Engineer: What surface does the binder cover on the target, a bacterial arsenate reductase?

Analyst: A largely hydrophobic patch formed by helices near the C-terminus, a connecting loop and a neighbouring strand. Every structure and binding effect here is computed, not measured.

Engineer: The target sequence is MRRFHILFLCTHNSSRSILAEAIASTHPSQMFIAHSAGSSPGMAVNPFAAELAMEMGYPASKLRSKSWDEFEKTDSPKMDFIITVCDSAAGEICPVWPGNPITAHWGFPDPSQVTGSDEIKRQAFREVMMGIRLRMDLLASLPLGKLDSMSMQQELKKLAQPSI

The starting binder, an 88-residue helical miniprotein, is MSMLEELREIRRRLERAGGDALEFDKTVVDAIIIVFEIADGDDEEIFSIALDLFVAFMNGKLTQEELLEAIRRAERLLKEKERRRRRQ

The predicted pose of the binder on its target:
């Protein structure tokens, strides 16, 4: 059984996309090789995102904000899925990705904008984590080998047509 | 539990969710899995329902009404499939 490459995108790659990378990388199915990146990286990884990622067993050495430029090179791994996890990244002009990945948008509220006690902030991050986990559980439950990227893209194009 | 009963439970869960976003998302994920299981590679129309739900959910665009309509369609098709099977 092959493993599937997933790239999670968010503008800064400090919170939601970091959580998504960690959740997918540590998923019990072991079906995924996950990455994350941003259009405007350079901010430190959010400490609550880092805390949750490390609690899942994700290595601290892998927690960094990265430019999506790292993933458009011809020698970069080809992605099976590219998923935007915040609304601002969904509207950005994306590079041409090698391998014709399936693209999707999982808009989550920005937990880093939540104010209050650490408990309130941690709960906001946990809610995003649970939403991402549910979506990863769904992907892991699908017969992805039968839904290869070409067939999935053809079905997605049909559903995106205005005449639906 | 039969697949029809699982779909009916999805509808009851939606009624109980009361606008809770996390419970809605959990219900959607279970519904998509159930409809893919119903299709089981031999019913293109039911498979298309599951794929429509999957795409809408993955893009953050699935409403409760769209989920309920998809479930009703899947139920109708499953009942027709079971009626054909009983006549054999």
């Amino acid at each position: 059984m092959r493993r599937f490459h997933i790239l999670f995108l968010c503008t800064h790659n400090s919170s939601r996309s970091i959580l998504a990378e960690a959740i997918a990388s540590t998923h019990p199915s072991q079906m995924f090789i996950a990455h994350s990146a941003g259009s405007s990286p350079g901010m430190a990884v959010n400490p609550f995102a880092a805390e949750l990622a490390m609690e899942m067993g994700y290595p601290a050495s892998k927690l960094r904000s990265k430019s999506w430029d790292e993933f458009e090179k011809t020698d970069s791994p080809k992605m099976d899925f590219i998923i935007t996890v915040c609304d601002s990244a969904a509207g950005e002009i994306c590079p041409v990705w090698p391998g014709n990945p399936i693209t999707a948008h999982w808009g989550f509220p920005d937990p880093s904008q939540v104010t209050g006690s650490d408990e309130i902030k941690r709960q906001a991050f946990r809610e995003v984590m649970m939403g991402i986990r549910l979506r990863m559980d769904l992907l892991a439950s699908l017969p992805l080998g039968k839904l290869d990227s070409m067939s999935m893209q053809q079905e997605l194009k049909k559903l995106a047509q205005p005449s639906i | 539990m039969s697949m029809l009963e699982e779909l009916r439970e999805i509808r009851r869960r939606l009624e109980r969710a009361g606008g809770d976003a996390l419970e809605f998302d959990k219900t959607v994920v279970d519904a998509i899995i159930i409809v893919f299981e119903i299709a089981d590679g031999d019913d293109e129309e039911i498979f298309s329902i599951a794929l429509d739900l999957f795409v809408a959910f993955m893009n953050g665009k699935l409403t409760q009404e769209e989920l309920l309509e998809a479930i009703r369609r899947a139920e109708r098709l499953l009942k027709e499939k079971e009626r054909r099977r009983r006549r054999q």

Where do they meet?

Analyst: The binder's second and third helices lie against the target's Leu134, Leu138, Leu139, Leu142 and Leu159. This design is our first reference, and any mutant that beats the reference replaces it.

Engineer: What happens with tryptophan in place of the binder's Asp25, phenylalanine in place of Lys26, lysine in place of Phe36 and glutamine in place of Gly60?

Analyst: Predicted affinity is lower, and the mutant has no reliable placement. Phe36 rests on the target's Leu142 in the reference, so a charge there may be costly, but any of these edits could contribute.

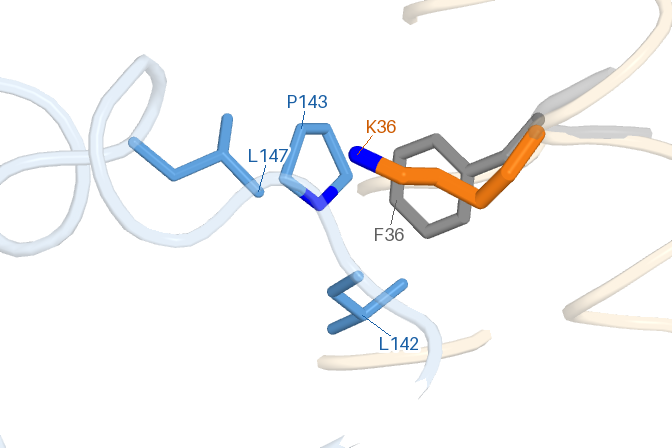
Lysine in place of Phe36, overlaid on the earlier pose near Leu142, Pro143 and Leu147, with the old side chain gray, the new one orange and target residues blue. Only one of the repeated predictions is pictured each time, with dashes for its possible hydrogen bonds; a bond that most other predictions lack is treated as absent in the text.

Engineer: And isoleucine in place of Phe54, in the third helix?

Analyst: Predicted affinity is essentially unchanged, so the reference stays. The ring touches the target's Leu138, Leu139 and Leu142, whereas isoleucine meets Leu147 in a shifted pose, and Val29 leaves the target's Leu134. One hydrophobic arrangement seems to substitute for another.

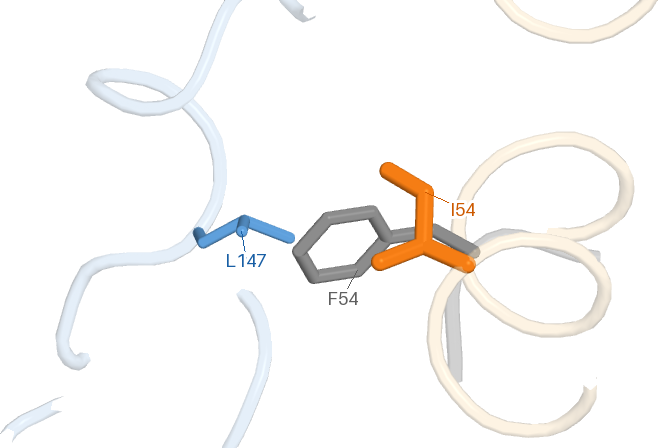
Isoleucine in place of Phe54 near the target's Leu147, with the old binder overlaid on the new pose.

Engineer: What about valine in place of Ile32, glutamate in place of Asp52, asparagine in place of Phe54 and isoleucine in place of Met58?

Analyst: This mutant is inferior by the score, and its position is uncertain. Ile32, Phe54 and Met58 together cover the target's Trp106, Leu138, Leu139 and Leu142. Shorter or polar replacements plausibly weaken that core.

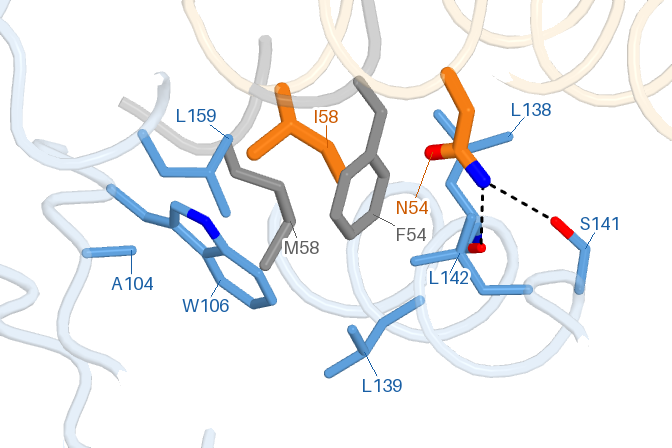
Isoleucine in place of Met58 and asparagine in place of Phe54, near the target's Trp106, Leu138, Leu139 and Leu142.

Engineer: Methionine in place of Val29, with phenylalanine in place of Leu51?

Analyst: The modelled interface holds level, and neither edit is kept. Methionine retains valine's partners, the target's Leu134 and Leu138. As the pose shifts, position 51 trades the target's Glu155 for Leu147, Met150, Ser151 and Gln154, without evident benefit.

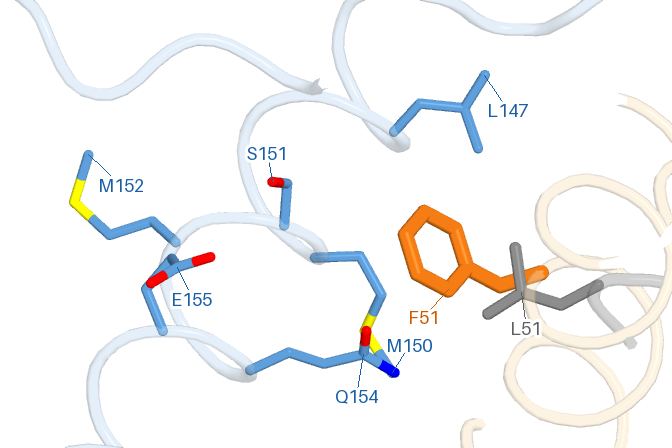
Phenylalanine in place of Leu51, near the target's Leu147, Met150, Ser151 and Gln154.

Engineer: How does phenylalanine in place of Val55 fare?

Analyst: Predicted affinity increases, making this the reference. Valine reaches only the target's Leu159, while the ring also reaches Ile102 and Leu156. It probably fills hydrophobic space that valine leaves empty.

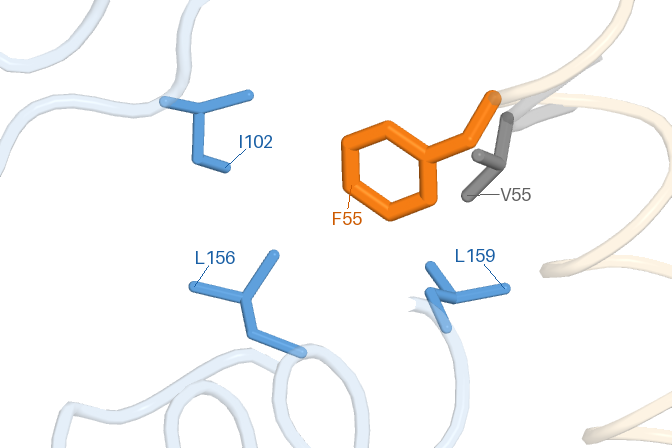
Phenylalanine in place of Val55, near the target's Ile102, Leu156 and Leu159.

Engineer: Now tryptophan in place of Val29, methionine in place of Phe36, valine in place of Phe47 and histidine in place of Asn59?

Analyst: The modelled interface deteriorates sharply, leaving no dependable pose. Tryptophan may crowd the target's Leu134 and Leu138, where valine fits. Phe36's contact with the target's Leu142 and Pro143 is also at risk, as is Asn59's hydrogen bond to its His105 backbone.

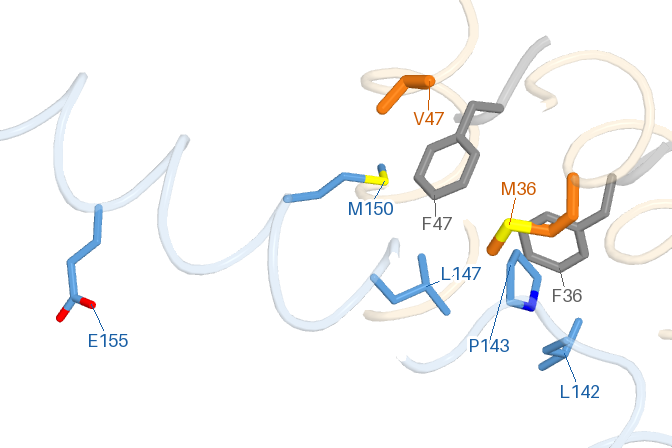
Methionine in place of Phe36 and valine in place of Phe47, near the target's Leu142, Pro143 and Leu147.

Engineer: Tyrosine in place of Leu22, aspartate in place of Gly41 and arginine in place of Glu69?

Analyst: The mutant is predicted to bind more tightly, so all three edits carry forward. Leucine has no stable partner, but tyrosine lies against the target's Met130 and Leu134. That likely helps by extending the hydrophobic contact, since neither Asp41 nor Arg69 consistently touches the target here.

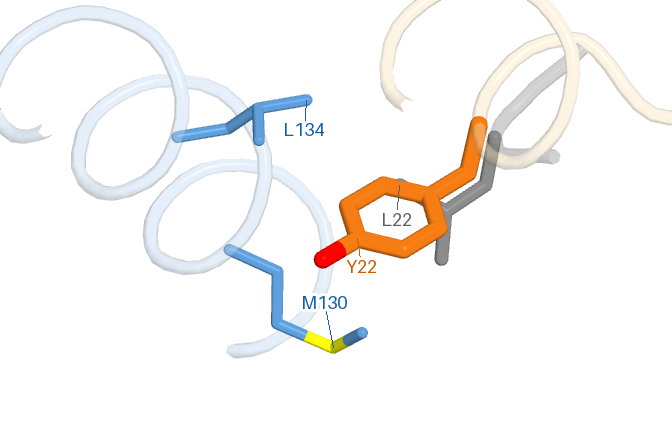
Tyrosine in place of Leu22, near the target's Met130 and Leu134.

Engineer: What of arginine in place of Lys26, proline in place of Ala39 and leucine in place of Glu44?

Analyst: Predicted affinity decreases. Lysine lies along the target's Leu134, which arginine only grazes, and the other edits lose faint contacts with its Lys146 and Met150. Proline may also distort the end of the second helix.

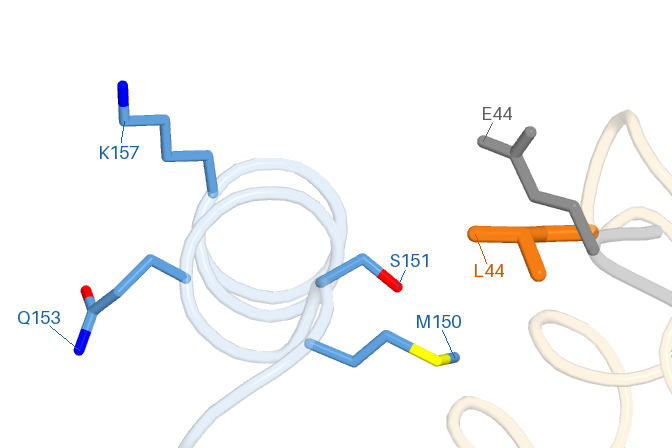
Leucine in place of Glu44, near the target's Met150, Ser151, Gln153 and Lys157.

Engineer: Alanine in place of Leu78, in the fourth helix?

Analyst: Predicted affinity stays about the same, and the reference stands. Neither side chain engages the target, which probably explains the tolerance.

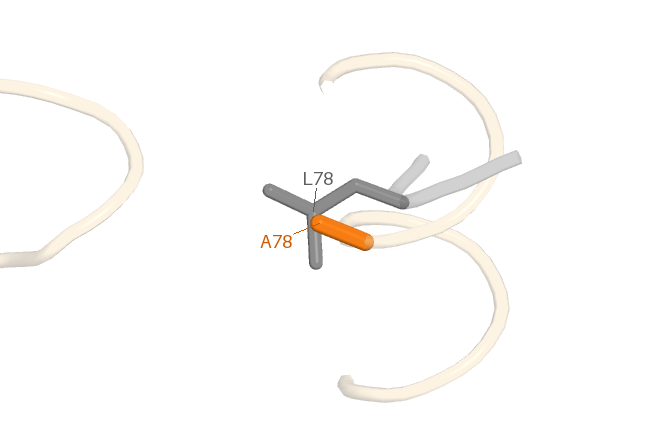
Alanine in place of Leu78, with no target residue close enough to draw.

Engineer: Leucine in place of Tyr22, plus leucine in place of Ile38?

Analyst: Predicted affinity is much lower. Position 22 loses the target's Met130 and Leu134, while position 38 makes no lasting contact either way. That supports a role for tyrosine, although the second edit could disturb the binder's own packing.

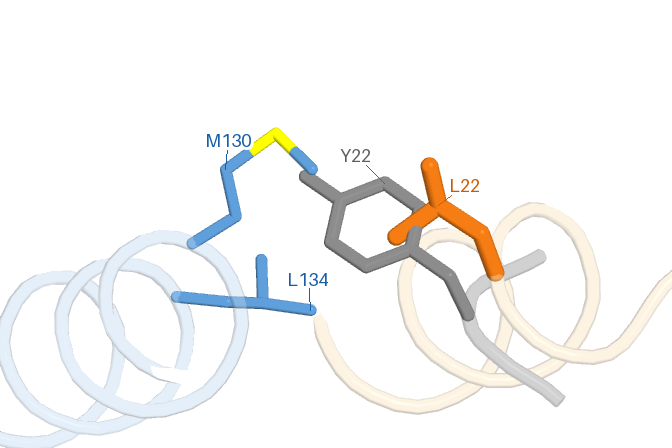
Leucine in place of Tyr22, near the target's Met130 and Leu134.

Engineer: Glycine in place of Asp40, glutamate in place of both Ser48 and Leu51, and tryptophan in place of Asp52?

Analyst: This mutant is superior by the score and becomes the reference. Tryptophan reaches the target's Leu159, where aspartate has no regular partner. Glu51 keeps the target's Leu147 but loses Ser151, and position 40 still skims Lys146. The added hydrophobic contact may outweigh repulsion between Glu48 and the target's Glu155.

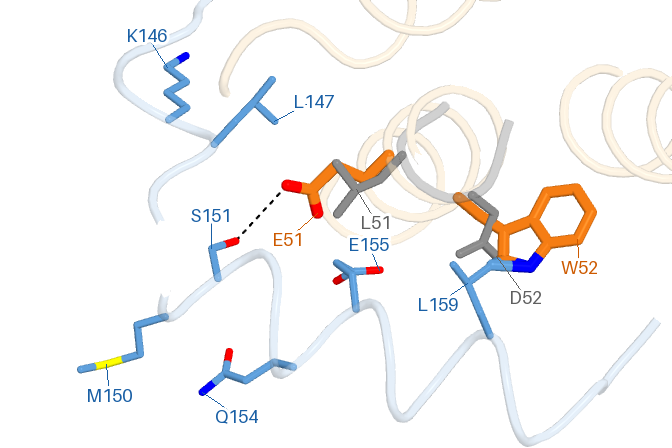
Glutamate in place of Leu51 and tryptophan in place of Asp52, near the target's Leu147, Glu155 and Leu159.

Engineer: Then phenylalanine in place of Trp52, and glycine in place of Ala70?

Analyst: The modelled interface improves, and both edits join the reference. Phenylalanine keeps the target's Leu159 and adds Glu155, while glycine gives up a marginal contact with Ile164. Glu51 now hydrogen-bonds to the target's Asp148 backbone, Ile33 and Phe47 meet its Ser141 and Pro143, and Glu48's like-charge pairing disappears. The smaller ring may let the helix settle better.

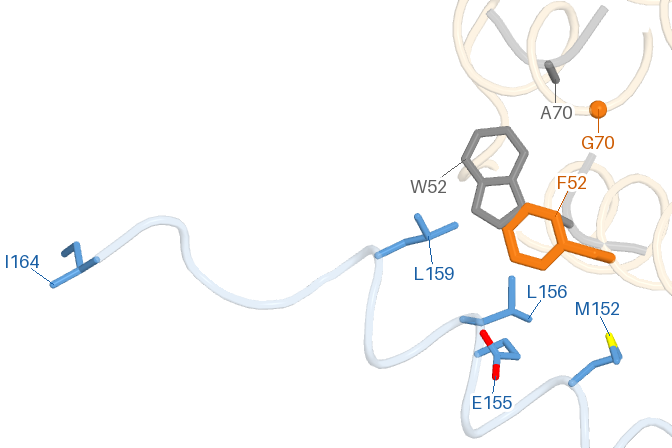
Phenylalanine in place of Trp52 and glycine in place of Ala70, near the target's Glu155, Leu159 and Ile164.

Engineer: Tyrosine in place of Phe52, with isoleucine in place of Ala56?

Analyst: The mutant is predicted to bind more weakly. Tyrosine loses the target's Glu155 and Leu159, and isoleucine takes up Leu159 instead. Phe55 also loses the target's Asp148 and Ser149. Either the added hydroxyl or the bulk at 56 might unsettle the fit.

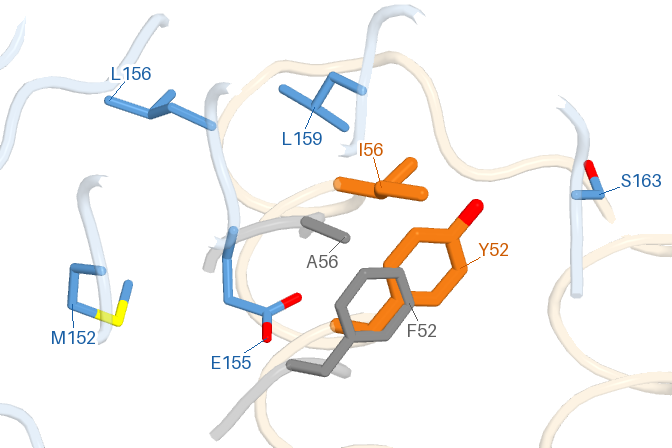
Tyrosine in place of Phe52 and isoleucine in place of Ala56, near the target's Glu155, Leu156 and Leu159.

Engineer: Threonine in place of Ile33, and methionine in place of Phe55?

Analyst: Predicted affinity decreases steeply. Threonine only brushes isoleucine's partners, the target's Leu138 and Ser141. Methionine keeps the target's Met152 and Leu156 but loses Ile102, Leu147, Asp148 and Ser149, and Glu51's hydrogen bond goes too. Poorer packing on both helices is the likely cause.

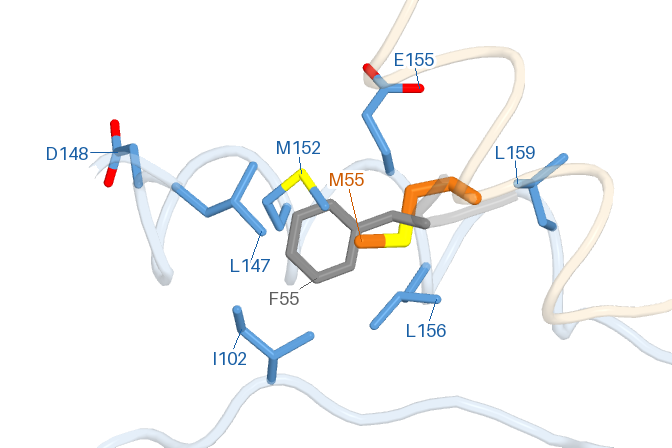
Methionine in place of Phe55, near the target's Ile102, Leu147, Met152 and Leu156.

Engineer: Methionine in place of Val29, leucine in place of Glu51 and tyrosine in place of Asn59?

Analyst: The modelled interface deteriorates badly. Methionine adds the target's Asp137, and tyrosine hydrogen-bonds to its Thr103, which asparagine hardly reaches. Leucine, however, cannot make glutamate's bond to the target's Asp148 backbone, and Phe47, Phe52 and Phe55 each lose a partner. Those losses may outweigh the new contacts.

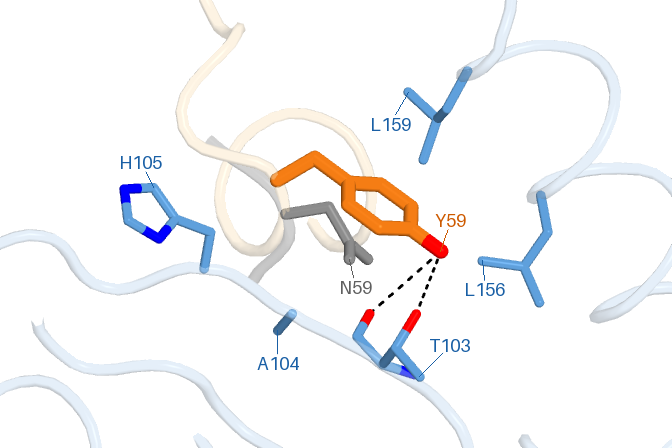
Tyrosine in place of Asn59, near the target's Thr103, Ala104, Leu156 and Leu159.

Engineer: Which design is best overall?

Analyst: The reference that gains Phe52 and Gly70, whose predicted affinity is far higher than the starting binder's and whose modelled interface is confident. It also carries the edits to Tyr22, Gly40, Asp41, Glu48, Glu51, Phe55 and Arg69. Its sequence is MSMLEELREIRRRLERAGGDAYEFDKTVVDAIIIVFEIAGDDDEEIFEIAEFLFFAFMNGKLTQEELLRGIRRAERLLKEKERRRRRQ

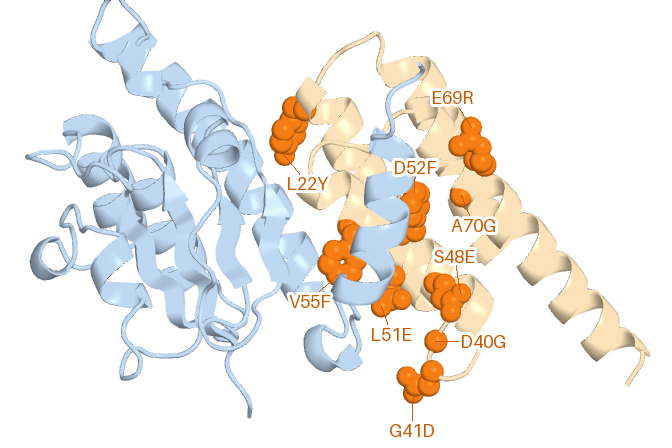
The final complex, with the target pale blue, the binder pale orange and side chains that differ from the start as orange spheres.

Engineer: So what does this target want from a binder?

Analyst: The predictions favor a hydrophobic core extended by aromatic rings. The binder's Val29, Ile32, Ile33, Phe36, Phe54, Phe57 and Met58 cover the area around the target's Leu138, Leu139 and Leu142. Phe55, the only gain traced to a single edit, fits between the target's Ile102, Met152 and Leu156. Tyr22 on the target's Met130 and Phe52 on its Leu159 widen the patch.

Polar groups appear to suit the rim. Glu51 bonds to the target's Asp148 backbone, while Asp25 and Asp41 form salt bridges with its Arg135 and Lys146 in the final model.

The predictions discourage polar or charged residues at 33, 36 and 54, smaller side chains at 22 and 55, and extra bulk at 56 and 59, though these warnings rest largely on combined edits.